Mutations in a minibinder against a bacterial nucleotidyltransferase family protein

The target is a nucleotidyltransferase family protein from bacteria.

Target sequence: MTPINLGIPAEKIADFCRRWKIERLAIFGSAAKGELRPASDIDLLVTFSQDADWTMFDHFTMEEELSGLFGRDVDLISLRAVEENPNPISRREILNSARQIYAA

Starting minibinder: MEELAGFFRSLERRARRGPEVLRRRLRRLGRRIRDPELRNLLYSLADSGKSPEEIIRILRRYFRFNAEHVRRAFEDFQ

A model of the two together, with the target as the first chain:
Amino acid sequence: MTPINLGIPAEKIADFCRRWKIERLAIFGSAAKGELRPASDIDLLVTFSQDADWTMFDHFTMEEELSGLFGRDVDLISLRAVEENPNPISRREILNSARQIYAA
Amino acid sequence: MEELAGFFRSLERRARRGPEVLRRRLRRLGRRIRDPELRNLLYSLADSGKSPEEIIRILRRYFRFNAEHVRRAFEDFQ
Repeated sequence: MTPINLGIPAEKIADFCRRWKIERLAIFGSAAKGELRPASDIDLLVTFSQDADWTMFDHFTMEEELSGLFGRDVDLISLRAVEENPNPISRREILNSARQIYAA
Repeated sequence: MEELAGFFRSLERRARRGPEVLRRRLRRLGRRIRDPELRNLLYSLADSGKSPEEIIRILRRYFRFNAEHVRRAFEDFQ
């Protein structure tokens, strides 16, 4: 079971994460706060294993698969991209709102 | 380019949900693109006031005429 009730079987999330070499997956932003609006995407924070070597095209594929699982458009951002964001307020807001839904 | 089909399907889905959804997606992508030409195009379209349909037509035309440049820009992402 996921820590947050998303209505998605935990095994489907785990299968996706194993296929894409994901160590951790978290929801953040409005969805994590229970404030998701009809016009908002679901924001997901991902940490990949060290041996993952994905391109931006792989990233779009992951987002498309996740959108199928969630029934809603997904914005997937890596922890690395968050840490390289020059705005420290944005970095803190993402990390503070993040709620883990998968850990390897 | 099969690689770009998912990208445009994603943009089209967001466009159907509303122009603000598309604009937010473009800005998020722009923050991840290191190539200044593509980044500036995405920001400009997001701030342009153009309809979602016109934004997507402009991007498709740009990607078609600049395919090699776009491919390199997407290989150098976060």

Every structure and effect on binding described here is computed, not measured in an experiment.

The first design carries F77Y, in the binder's C-terminal loop, where F77 rests against target T55, M56 and H59. The mutation is predicted to be beneficial. Y77 keeps those contacts, reaches target F48 and W54, and hydrogen bonds to H59. Tyrosine probably suits this spot because it preserves the aromatic packing while offering the histidine a polar partner. F77Y becomes the running best, on which further mutations are made.

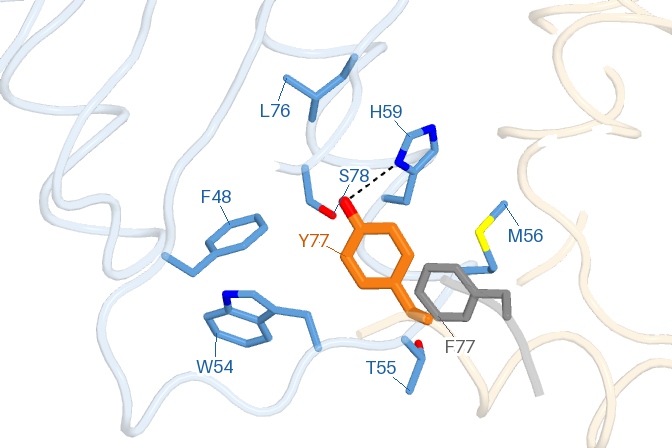
F77Y with target F48, W54, T55, M56 and H59, showing the old side chain in gray, the new one in orange and the target in blue. The close-ups each come from a single predicted structure, whose polar contacts are dashed; the text counts only contacts that most of the models share.

R25H changes a binder helix 2 arginine that forms salt bridges with target E63 and D75. Predicted binding is sharply reduced. H25 only grazes the two carboxylates, likely because histidine is too short to span them and is mostly uncharged at neutral pH.

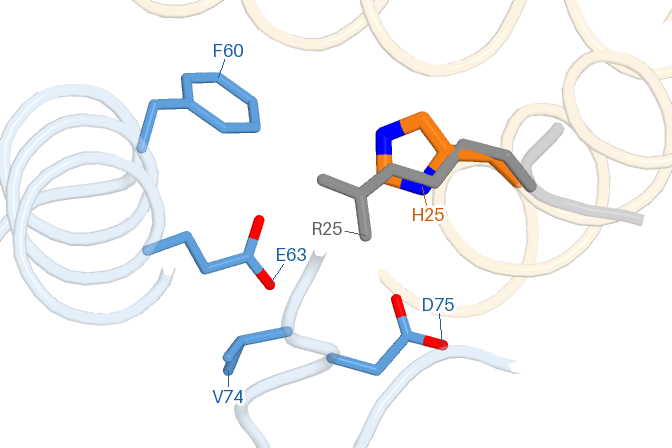
R25H beside target F60, E63, V74 and D75.

R25K puts lysine in place of the same arginine, between target E63 and D75. This design scores below the running best. Both salt bridges survive, which may be why it loses less than the histidine design. The remaining gap suggests that a single amine cannot match the hydrogen bonding of arginine's broad guanidinium group.

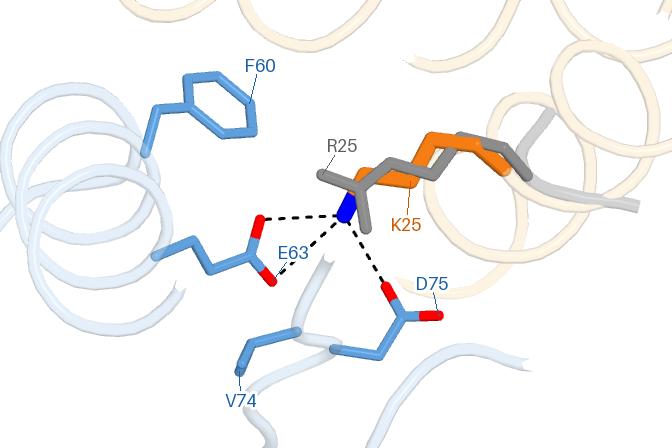
R25K with target E63 and D75.

In binder helix 1, R14E replaces an arginine that pairs with target D41, lies against D73 and hydrogen bonds to the V74 backbone. It is predicted to be strongly deleterious, and the binder can no longer be placed reliably on the target. A carboxylate here would presumably be repelled by the aspartates and could not donate the hydrogen bond.

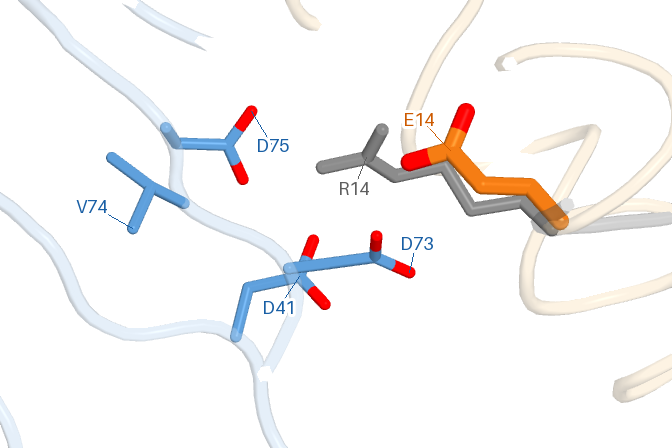
R14E overlaid on the earlier pose, with target D41, D73, V74 and D75.

Next door, R13Y swaps the binder's salt bridge to target D73 for an aromatic side chain. The design scores far below the running best. Its binding mode is uncertain, so there are no new contacts to interpret, but losing a positive charge beside an acidic surface is a plausible cause.

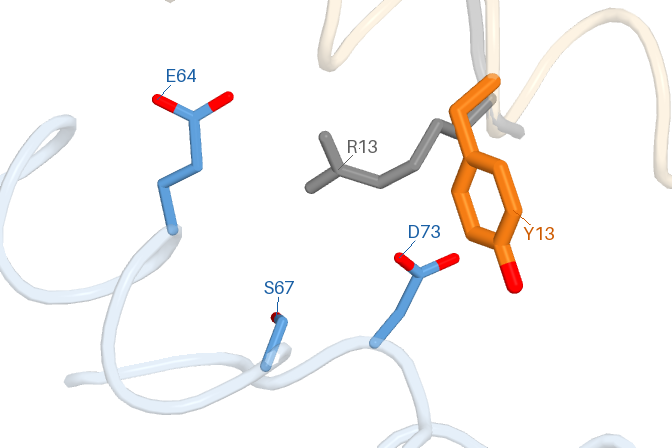
R13Y superimposed on the earlier pose, near target E64, S67 and D73.

R25L puts a hydrophobic residue at the binder position that bridges target E63 and D75. This is predicted to impair binding severely, and no trustworthy complex emerges. Leucine would probably leave both carboxylates without their partner.

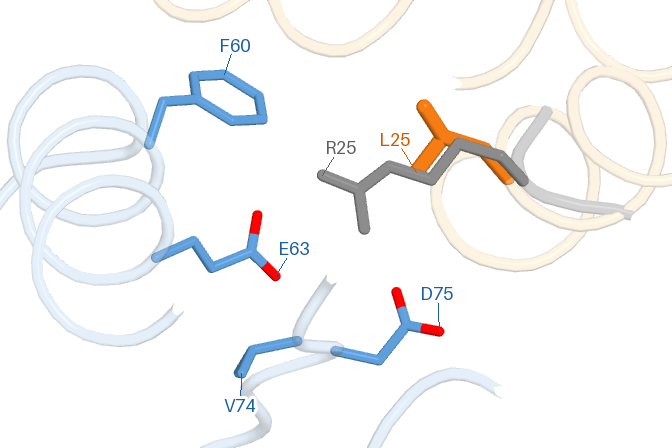
R25L placed on the earlier pose, with target F60, E63 and D75.

F74K alters binder helix 4, where the phenyl ring nestles among target M56, F57 and F60 and the backbone hydrogen bonds to that of M56. Predicted binding is greatly reduced. K74 instead pairs with target D53 and touches T55, while binder R13 gains a salt bridge to target E64 and binder V70 meets target F57. These additions apparently cannot make up for taking the ring out of a hydrophobic patch.

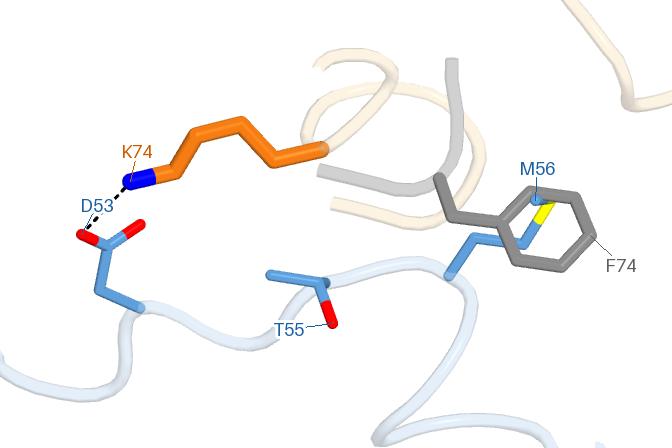
F74K with the old binder laid onto the new pose, beside target D53, T55 and M56.

R14Q substitutes a neutral amide for the binder arginine that engages target D41, D73 and the V74 backbone. The mutation is predicted to be highly deleterious, leaving the binder's placement unresolved. Glutamine can donate hydrogen bonds, but it likely lacks the reach and charge this site calls for.

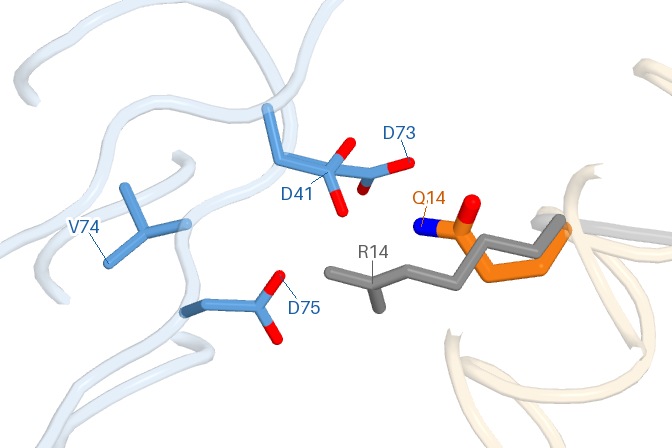
R14Q overlaid on the earlier pose, among target D41, D73, V74 and D75.

L29F enlarges a binder helix 2 leucine that leans on target F60. It is predicted to impair binding. F29 touches target M56 as well as F60, binder R24 pairs with target D41, and binder R32 reaches target M56. The added contacts do not explain the loss, though the rigid ring may fit the space less comfortably.

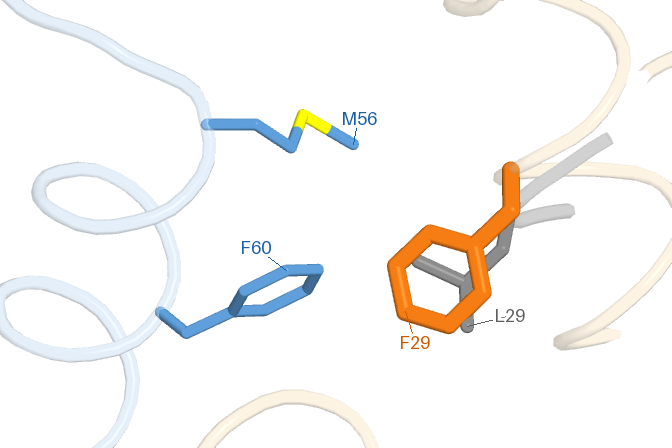
L29F next to target M56 and F60.

At the binder's C-terminus, Q78E puts a charge on a residue that contacts target F48. Predicted binding is reduced. E78 merely brushes target W54 and R80. Binder R71 also loses a contact with target F57 that appeared with F77Y, although binder R13 gains a salt bridge to target E64. Perhaps the carboxylate gives up packing without finding a good partner in return.

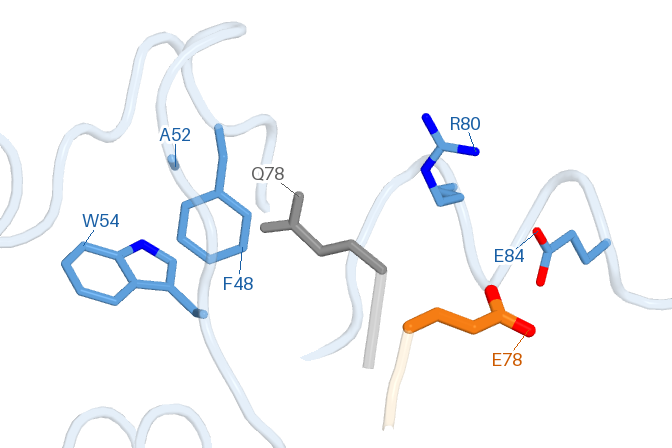
Q78E with target F48, W54, R80 and E84.

R25E reverses the charge of the binder arginine held by target E63 and D75. The design scores far below the running best and has no dependable bound arrangement. Repulsion is a likely contributor. Taken together, the substitutions here suggest that positive charge matters most and arginine's shape adds something further.

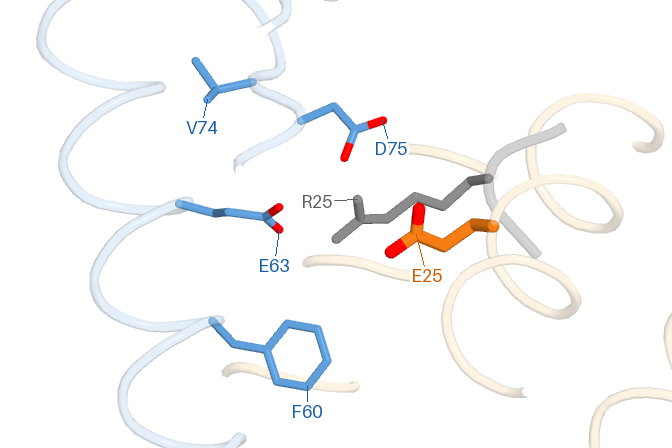
R25E superimposed on the earlier pose, with target E63 and D75.

F74W offers a larger aromatic group where binder F74 meets target M56, F57 and F60. It is predicted to be strongly deleterious. W74 still touches all three, but the backbone hydrogen bond to target M56 is gone, as is the contact between binder R71 and target F57. The bulkier indole may push helix 4 out of its close fit.

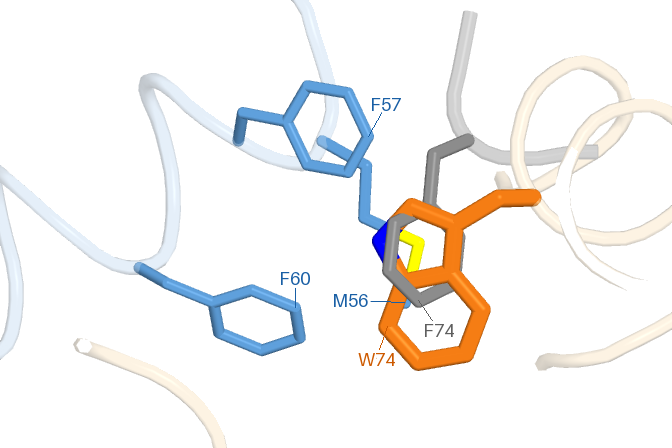
F74W against target M56, F57 and F60.

R17H changes a binder helix 1 arginine that forms salt bridges with target D41 and D73 and hydrogen bonds to the A39 backbone. This design scores below the running best. H17 simply rests on target A39, and binder R13 settles against target D73. The lost charge pairs probably account for the drop.

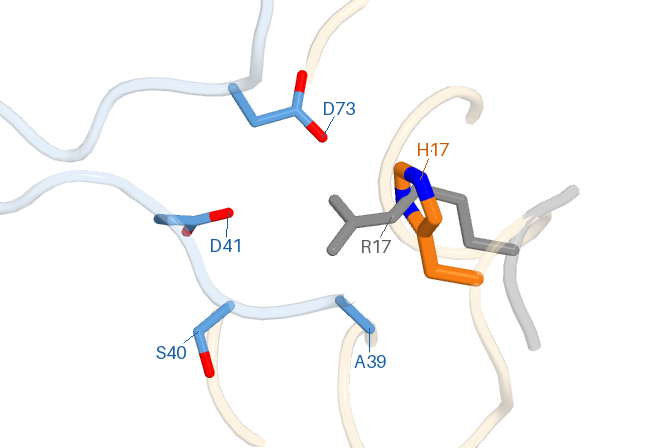
R17H near target A39, S40, D41 and D73.

Q78W places a large ring at the binder's terminal position, where glutamine touches target F48. Predicted binding is essentially unchanged. W78 lies against target R80 and E84 and makes a backbone hydrogen bond to target S78, while binder R34 comes close to the similarly charged target R80. Gains and losses may cancel, and the running best keeps Q78.

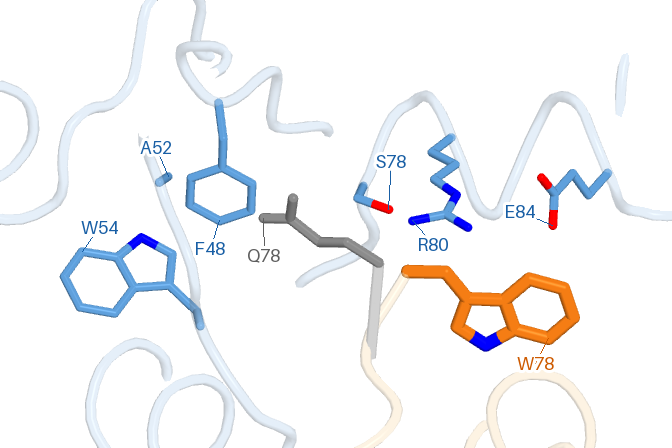
Q78W with target F48, S78, R80 and E84.

R14K keeps the positive charge of the binder residue that contacts target D41, D73 and the V74 backbone. The mutation is predicted to impair binding greatly. K14 retains only the salt bridge to target D41. Elsewhere, binder R32 shifts from target I77 to A81, binder R71 leaves target F57, and binder R34 approaches target R80. Since glutamate, glutamine and lysine all fare badly, the site seems to need arginine's ability to engage several groups at once.

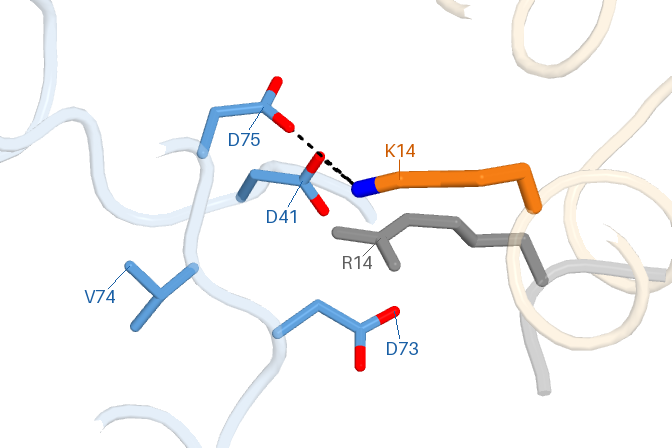
R14K beside target D41, D73, V74 and D75.

R31I replaces a binder helix 2 arginine that has no consistent contact with the target. Predicted binding is improved. I31 sits against target A81, binder R24 pairs with target D43, and binder R32 touches target M56, while binder R28 loses its salt bridge to target D75. A compact hydrophobic side chain plausibly covers the alanine's methyl group better than a flexible, charged one. The running best is now R31I/F77Y.

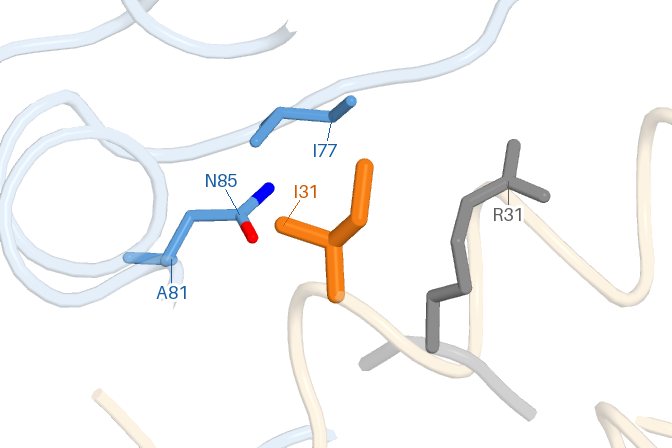
R31I with target I77, A81 and N85.

On that background, F74L puts a smaller aliphatic residue in place of the binder ring that contacts target M56, F57 and F60. The design scores far below the running best, and the complex cannot be modelled with confidence. Alongside the lysine and tryptophan results, this suggests that the patch needs phenylalanine's size and flat shape as well as its hydrophobicity.

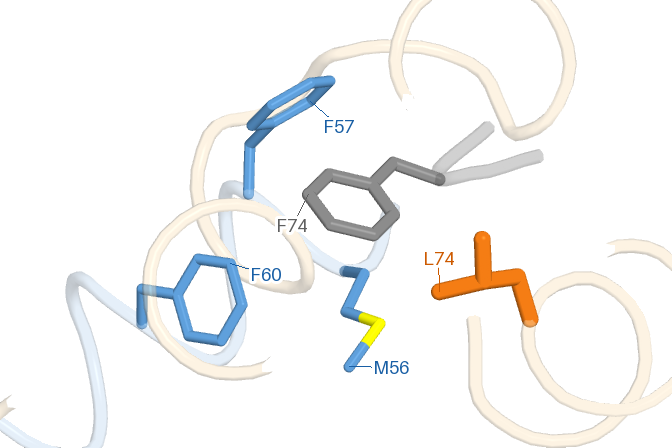
F74L placed on the earlier pose, with target M56, F57 and F60.

R32Q changes a binder helix 2 arginine that touches target M56, pairs with E63 and hydrogen bonds to the L76 backbone. It is predicted to be strongly beneficial. Q32 fits against target M56 and H59, hydrogen bonds to both the side chain and backbone of target S78, and makes a backbone hydrogen bond to target R80. Binder R14 also gains a salt bridge to target D73, and binder R34 and Y77 pick up packing with target R80 and F48, respectively. The shorter amide appears to match the local hydrogen-bonding groups well enough to outweigh the lost salt bridge, and the mutation is kept.

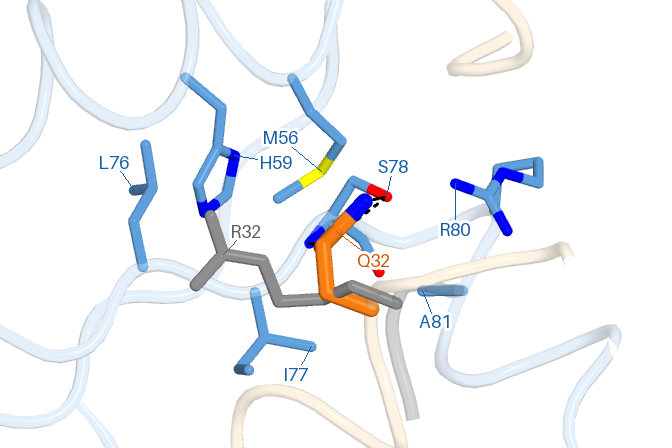
R32Q among target M56, H59, L76, S78 and R80.

The best design overall is R31I/R32Q/F77Y, whose predicted binding is greatly improved over the start and whose interface is modelled with confidence.

Its sequence: MEELAGFFRSLERRARRGPEVLRRRLRRLGIQIRDPELRNLLYSLADSGKSPEEIIRILRRYFRFNAEHVRRAFEDYQ

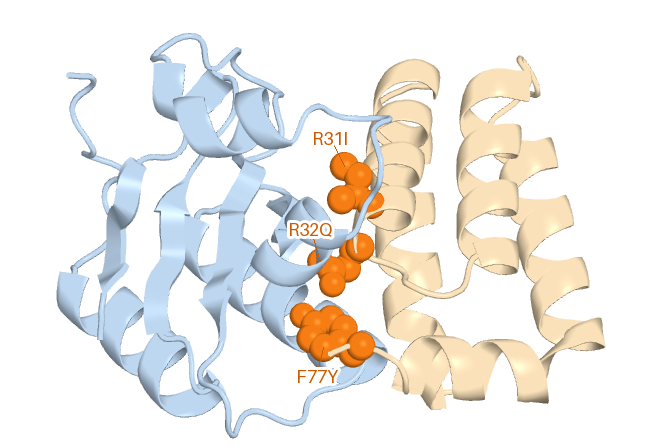
The whole final complex, with the target in pale blue, the binder in pale orange and the R31I/R32Q/F77Y side chains as orange spheres.

The predictions favor a binder that meets this target's acidic surface with arginines. Binder R13, R14 and R17 cover the region around target D41 and D73, and binder R25 bridges target E63 and D75. Lysine falls short at both 14 and 25, and the neutral or acidic replacements tried there are very costly. Binder R24 and R28 also pair with target aspartates, but neither is tested by mutation.

At the hydrophobic patch of target M56, F57 and F60, the predictions favor a precise fit: phenylalanine at binder position 74, leucine at 29, and a tyrosine at 77 that can also hydrogen bond to target H59. Toward target S78 and A81 they favor uncharged side chains, with glutamine at binder position 32 and isoleucine at 31. Binder position 78 accepts glutamine or tryptophan. The changes to avoid are replacing the arginines at binder positions 13, 14, 17 and 25, resizing or charging F74, enlarging L29 to phenylalanine, and ending the chain with glutamate.